Substitutions in an antibody Fv against Prp

The target was the ribosomal processing cysteine protease Prp from Carnobacteriaceae.

Target sequence: MIIAKFIENSKGLIYSFEITGHAGYAEAGEDIVCAAVSVLAIETVNSIDKMADHQMFVEEADNDGGYLFAQIKPNLSENQAQVTQILLKHLYLSLQDVATTYPDYVTIETI

Starting Fv, numbered sequentially along each chain: VH: QVQLVQSGAEVKKPGASVKVSCKAFGYTFTSFDMHWVRQAPGQGLEWVGWIIIVIDKPNYAQKFQGRVTMTRDTSISTAYMELSRLRSDDTAVYYCARSDQFDWAFDIWGQGTMVTVSS VL: DIQMTQSPSSVSASVGDRVTIACRASESIDNSLNWYQQRPGKAPQLLIYAASELESGVPSRFSGSGSGTDFTLTINSLQPEDFATYYCQQTYSEHITFGGGTKLEIK

Predicted complex (target, then binder):
Amino acid sequence: MIIAKFIENSKGLIYSFEITGHAGYAEAGEDIVCAAVSVLAIETVNSIDKMADHQMFVEEADNDGGYLFAQIKPNLSENQAQVTQILLKHLYLSLQDVATTYPDYVTIETI
Amino acid sequence: QVQLVQSGAEVKKPGASVKVSCKAFGYTFTSFDMHWVRQAPGQGLEWVGWIIIVIDKPNYAQKFQGRVTMTRDTSISTAYMELSRLRSDDTAVYYCARSDQFDWAFDIWGQGTMVTVSS
Amino acid sequence: DIQMTQSPSSVSASVGDRVTIACRASESIDNSLNWYQQRPGKAPQLLIYAASELESGVPSRFSGSGSGTDFTLTINSLQPEDFATYYCQQTYSEHITFGGGTKLEIK
């Protein structure tokens, strides 16, 4: 099972996310659920870099690829923060759609 | 009102381990992260690492990787730092300090815990 | 790691003087720099964050300036309670580092 955690401040702004585990939907290389989650997460980080001029802190699992953590940099400008939040909320909504389609394989948490 | 209270001074022999606690008061413990900073006698400040409280995720300075463990117990609003295989140059005051995720400023510090490592 | 160099390592000044402390980063850290005051035998206290933002409750005689690699803490009209050691801290990298400190002696 994949667990995607979105970490928010008291105002509901997302400042980091963590994705752990494997879907177990199919074998490695054929697991469309793992592929969908990975593409959405990685491309969100890349889009924040390109569109918000904001290179998030990213940590990936070494061996099996079952871990991704990303956190905003401190002291973002107003524009950087706004674009970053739009893209992070888009990731959240997109992963919710994946979890709705594959409820036995993906769980979304907000903390 | 908002404060961090650390455990008392420790005297240890080389090769032992020490575990320092840091209890939070007056704020929502899981809304902030916790850092550990040490200061050897007459020396400056040295960052040891931090822990993201809400998800129990530590990140250690490279110098301490493999010797330090940072944990927390959210039920009692307490963070911990354990340092193993102690040596004499680990003698220092160890501080906990909380941080805001948006500026990473250490706005509240514990009172410090003296750890003395001697034969 | 980003290295932080403070200067001077110590300074003597009289009450009422203006004192300037410098901090230099080994690479650009934008405005991700904080300043702390540590009085003898006490834990550090936050003075300035984001290079120039004054922490709540800190006297207005303290100010911070700079961006990129060169930063300055200024104390206007020095007071006896300002006898302390001052540290800069970069938070640009997830591997936080401090400057070596500047000891301010009131004379």

All structures and effects came from comparing computed models, and none was measured.

Candidate 1 carried heavy K57H with light A50Y, S93E and E94V. Heavy Lys57 had formed a salt bridge with target Glu59 and lain against Tyr67 and Phe69, while the light residues bordered target Asn75 or Phe57. The mutant was classed as reducing predicted affinity. Heavy His57 hydrogen-bonded to target Glu59 and Tyr67, perhaps a poor exchange for a charge pair.

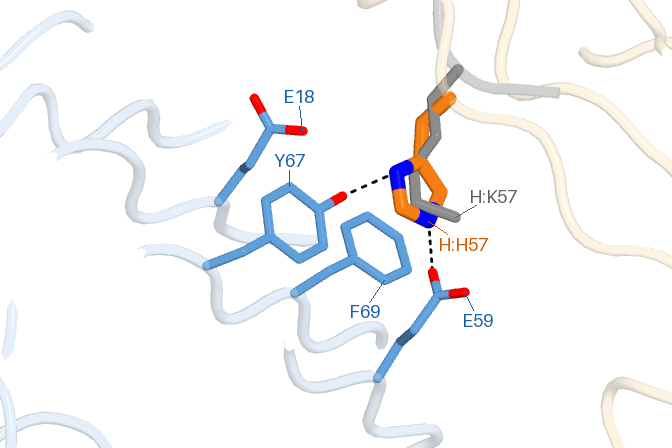
Heavy K57H, old side chain gray and new orange, with target Glu18, Glu59, Tyr67 and Phe69 in blue. Here and below, any dashes link polar atoms that lie close in one sampled model; some don't hold up in repeat predictions, and the text doesn't count them.

Candidate 2 combined heavy K57H, Q101L and D103L with light A50Q. Besides the salt-bridging lysine, this replaced a glutamine hydrogen-bonded to target Tyr15 and two residues grazing Asn75. It was predicted to bind far worse than the parent, still the starting design. No reliable pose emerged, so the cause was unclear.

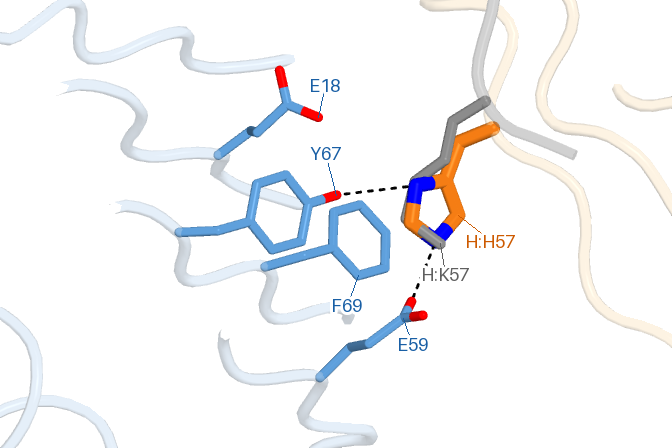
Heavy K57H beside target Glu59, Tyr67 and Phe69.

Candidate 3 introduced heavy I55N with light S32N and S93M. Heavy Ile55 had rested on target Ile7 and Phe69, and light Ser32 had hydrogen-bonded to target Asn75. With these substitutions, affinity was expected to fall. Heavy Asn55 gained a hydrogen bond to target Glu18 but gave up the hydrophobic packing, which probably mattered more.

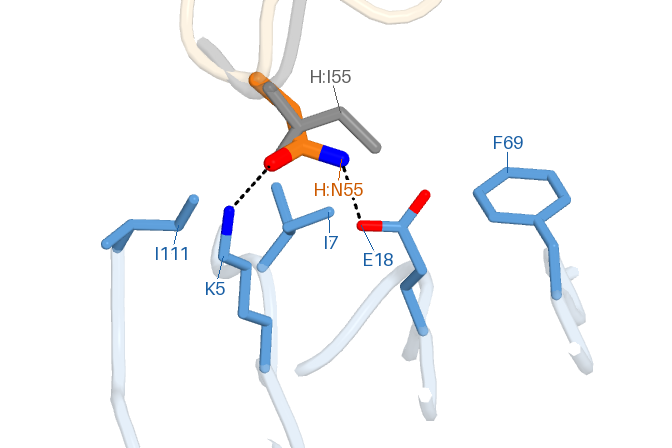
Heavy I55N with target Ile7, Glu18 and Phe69.

Candidate 4 made heavy I52D, against target Phe69, and light S93N and E94I, beside target Phe57. Its predicted classification was roughly affinity-neutral, and the parent stayed. Heavy Asp52 hydrogen-bonded to target Tyr15, possibly offsetting its lost packing, while light Ile94 still met target Phe57.

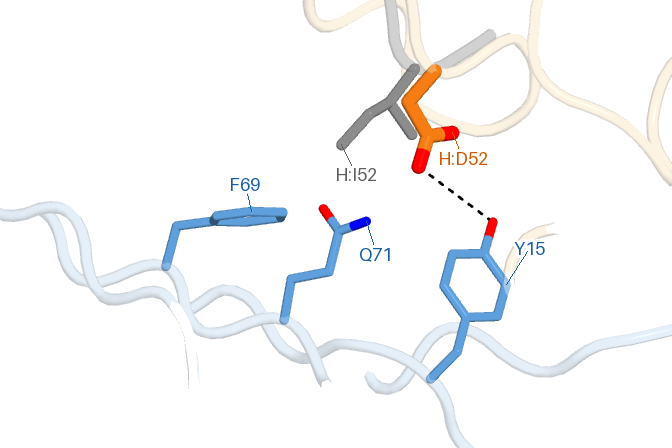
Heavy I52D with target Tyr15, Phe69 and Gln71.

Candidate 5 joined heavy I55L and K57R, both at contacts with target Phe69, to light S32M and A50L, both by target Asn75. Modelled binding was much poorer, and the Fv could not be placed reliably. Methionine removed the serine's hydrogen-bonding hydroxyl, but no single substitution could be blamed.

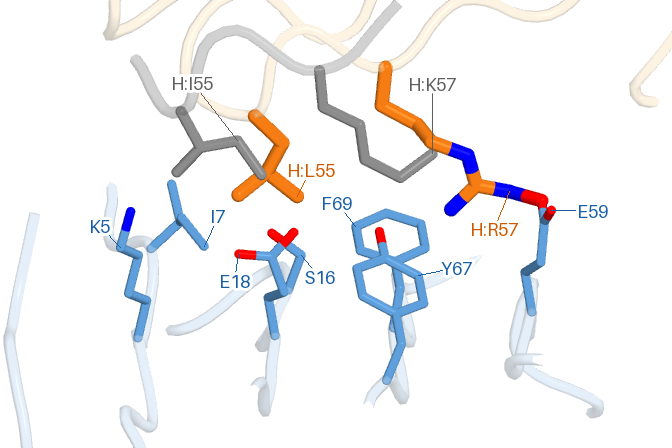
Heavy I55L and K57R with target Ile7, Glu59 and Phe69.

Candidate 6 carried heavy Q101R and W104Y. The glutamine had hydrogen-bonded to target Tyr15, and the tryptophan had lain against target Phe57 and Pro74. Affinity was predicted to rise, and this became the parent. Both new side chains packed against target Tyr15 and hydrogen-bonded to the target backbone, the arginine at Glu8 and the tyrosine at Ile72. Heavy Asp33 also gained a hydrogen bond to target Tyr15. Together these bonds probably anchored CDR-H3 and its surroundings more firmly.

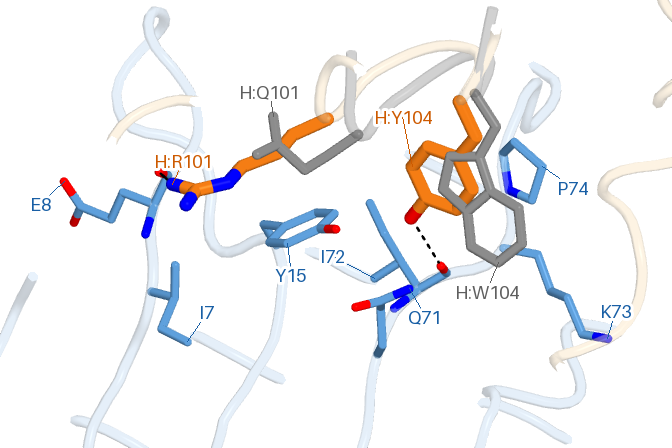
Heavy Q101R and W104Y with target Glu8, Tyr15, Ile72 and Pro74.

Candidate 7 combined heavy R101Y and D103I with light N31H and Y92E. Heavy Arg101 had bonded to target Glu8, light Tyr92 had made a backbone hydrogen bond with target Lys73, and the others had skimmed target Asn75. It was classed as strongly reducing predicted affinity. No dependable pose was found, though losing the arginine was one plausible cause.

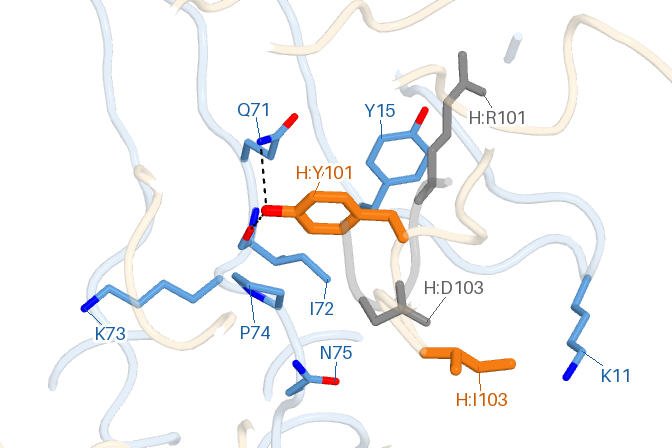
Heavy R101Y and D103I with target Tyr15, Pro74 and Asn75.

Candidate 8 made heavy Y104F with light N31D and Y92F, changing the tyrosines that contacted target Ile72 and Lys73 and an asparagine near Asn75. The prediction marked it as a far poorer binder, with uncertain placement. Phenylalanine lacks the hydroxyl to bond with target Ile72, which may have contributed.

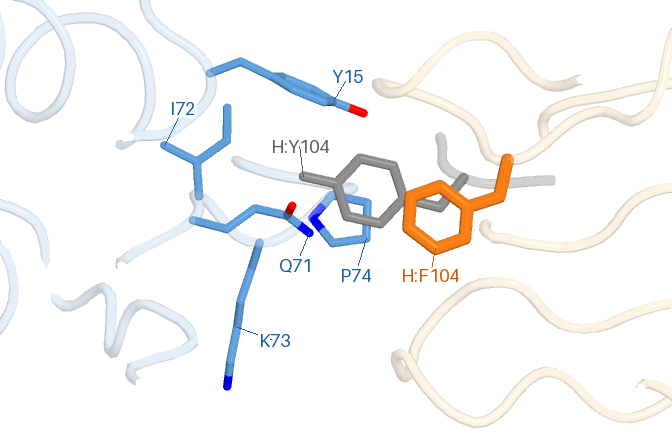
Heavy Y104F with target Tyr15, Ile72 and Pro74.

Candidate 9 paired heavy I52Y and R101F, where isoleucine had touched target Phe69 and arginine had engaged Glu8 and Tyr15. Affinity was expected to drop steeply. With no trustworthy pose, crowding by the tyrosine and loss of the arginine's hydrogen bond remained conjectures.

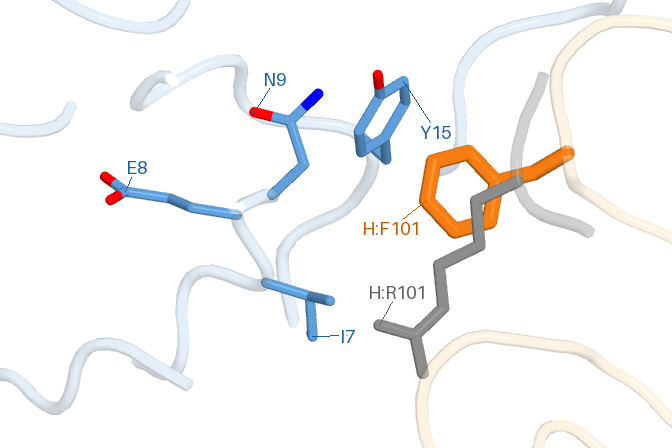
Heavy R101F with target Glu8 and Tyr15.

Candidate 10 carried heavy R101K and light S32D, at residues hydrogen-bonded to target Glu8 and Asn75, respectively. The computed classification was affinity-reducing. Light Asp32 kept its bond, whereas heavy Lys101 retained only the packing against target Tyr15. Positive charge alone apparently did not replace arginine's reach and hydrogen bonding, although the aspartate could also have been costly.

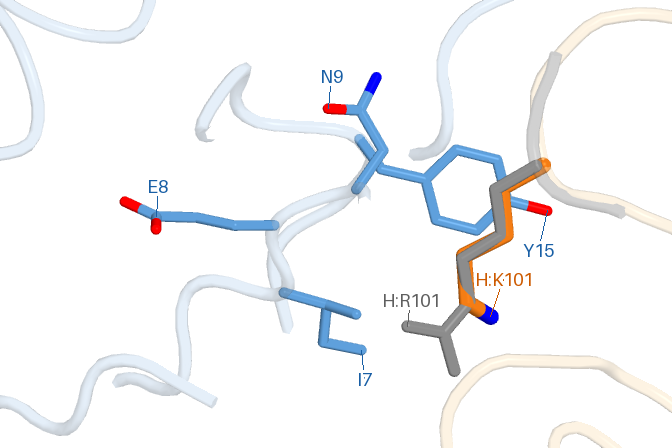
Heavy R101K with target Ile7, Glu8, Asn9 and Tyr15.

Candidate 11 introduced light N31D, at the fringe near target Asn75, and light Y92L, at the backbone hydrogen bond with target Lys73. The pair made predicted binding worse. Light Asp31 stayed peripheral and light Leu92 only brushed target Phe57 and Lys73, so the lost bond seemed the likelier cause.

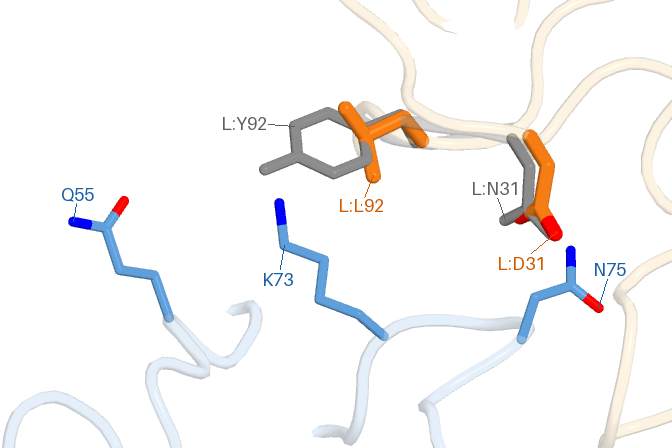
Light Y92L and N31D with target Gln55, Lys73 and Asn75.

Candidate 12 made heavy V54I, K57F and R101W. The old residues had contacted target Ile7 and Ile111, Glu59, and Glu8 and Tyr15, respectively. Expected affinity fell sharply, and the model settled on no clear arrangement. Replacing both a salt bridge partner and a hydrogen-bond donor with bulky rings was probably too disruptive.

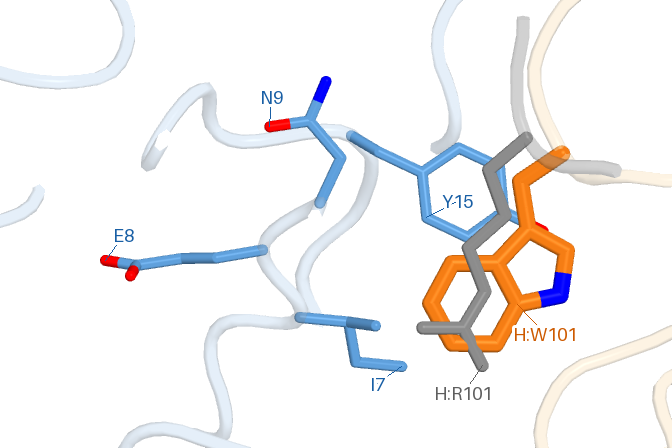
Heavy R101W with target Glu8 and Tyr15.

Candidate 13 combined heavy I52T, F102S and Y104F with light Y92P. In order, the parent residues had touched target Phe69, Asn9 and Lys11, the Ile72 backbone, and Lys73. It was classed as greatly reducing modelled affinity. Heavy Phe104 kept the ring packing without the hydrogen bond, and the other three made only glancing contact, suggesting several losses added together.

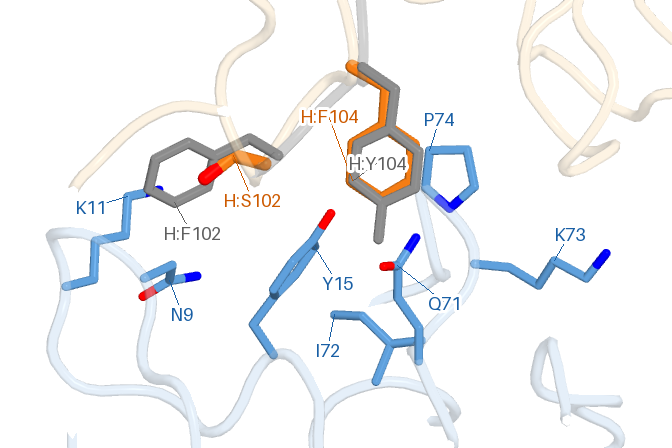
Heavy Y104F and F102S with target Asn9, Lys11, Tyr15 and Ile72.

Candidate 14 carried heavy I55L with light T91V and Y92D. The isoleucine had met target Ile7, Glu18 and Phe69, the threonine had grazed Pro74, and the tyrosine had bonded with Lys73. It was predicted to bind better and became the parent. Heavy Leu55 extended its packing to target Lys5, and light Asp92 formed a salt bridge with target Lys73. Either could have helped, and the result suggested that leucine was not the main problem in candidate 5.

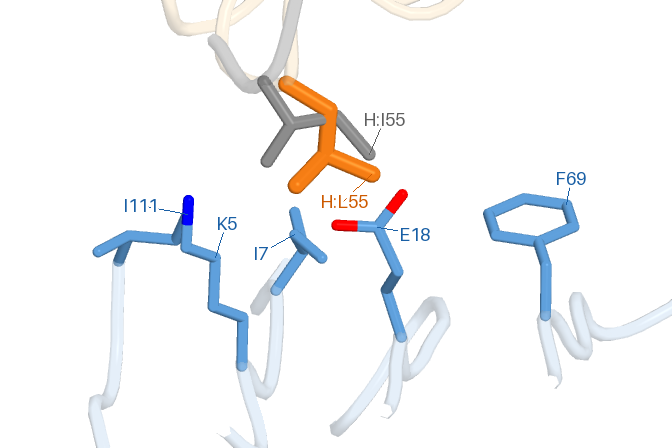
Heavy I55L with target Lys5, Ile7, Glu18 and Phe69.

Candidate 15 made light V91D, S93F and E94I, all at residues bordering target Phe57. With these, affinity was expected to fall a long way. Light Asp91 lay near target Pro74 and Asn75, and heavy Leu55 lost target Lys5. An unpaired charge at light 91 was a plausible cause, since E94I had been tolerated in candidate 4.

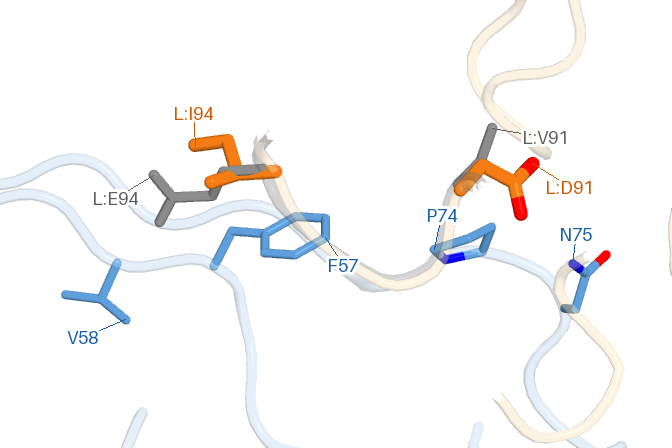
Light E94I and V91D with target Phe57, Pro74 and Asn75.

Candidate 16 paired light I29V, at a residue without lasting target contact, with light D92Y, at the salt bridge to target Lys73. The prediction was about affinity-neutral, and the parent was kept. The restored tyrosine packed against that lysine and regained the backbone hydrogen bond, apparently a comparable way to hold it.

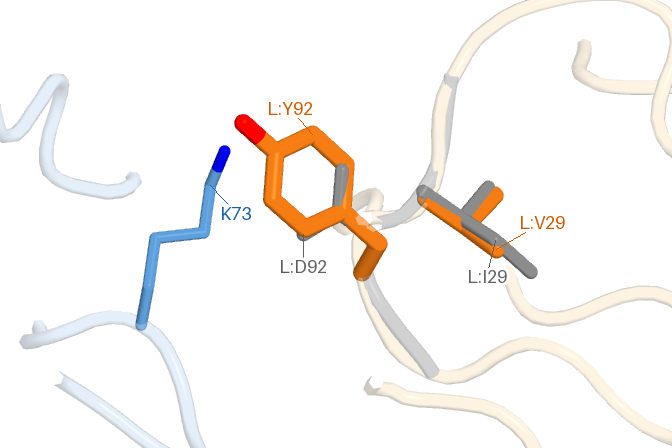
Light D92Y and I29V with target Lys73.

Candidate 17 carried heavy F29L, I53P and V54A with light E94Q. The first two sites had no persistent target contact, while the valine had rested on target Ile7 and Ile111 and the glutamate on Phe57. Predicted binding improved, and the substitutions were kept. Heavy Ala54 made less contact, but heavy Leu55 reached target Ile111, heavy Asp33 packed against target Tyr15, and heavy Tyr104 hydrogen-bonded to target Gln71. Light Gln94 stayed on target Phe57. The substituted residues' own contacts did not explain the gain, which may have come from altered loop shape.

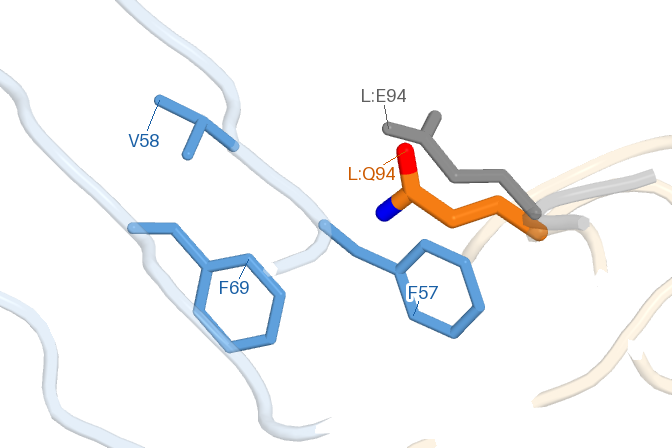
Light E94Q with target Phe57, Val58 and Phe69.

Candidate 17 was the best overall, with a confidently modelled interface and far better predicted binding than the start.

Final sequence: VH: QVQLVQSGAEVKKPGASVKVSCKAFGYTLTSFDMHWVRQAPGQGLEWVGWIIPALDKPNYAQKFQGRVTMTRDTSISTAYMELSRLRSDDTAVYYCARSDRFDYAFDIWGQGTMVTVSS VL: DIQMTQSPSSVSASVGDRVTIACRASESIDNSLNWYQQRPGKAPQLLIYAASELESGVPSRFSGSGSGTDFTLTINSLQPEDFATYYCQQVDSQHITFGGGTKLEIK

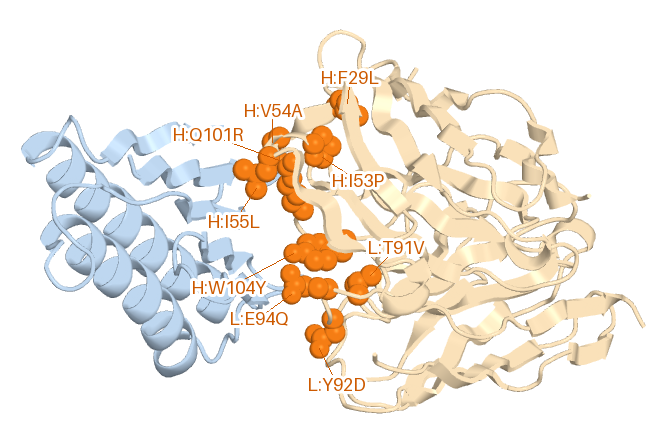
The final complex, target pale blue and binder pale orange, with side chains that differ from the start as orange spheres.

The predictions favored a CDR-H3 that combined packing with hydrogen bonds: heavy Arg101 on target Tyr15, heavy Phe102 by target Lys11 and Asn75, and heavy Tyr104 bonding to target Gln71 and Ile72, supported by heavy Asp33 at target Tyr15. In CDR-H2 they favored an aliphatic side chain at heavy 55 for the target's Ile7 and Phe69 patch, and lysine at heavy 57 opposite target Glu59. On the light chain, Ser32 suited target Asn75, and either aspartate or tyrosine at 92 suited target Lys73. Heavy 52 and light 94 allowed some variation.

The predictions disfavored designs with aromatics or leucine at heavy 101, phenylalanine at heavy 104, asparagine at heavy 55, aspartate at light 91, or any tested replacement of heavy Lys57. Because substitutions always came in groups, each of these single-position preferences remained an inference.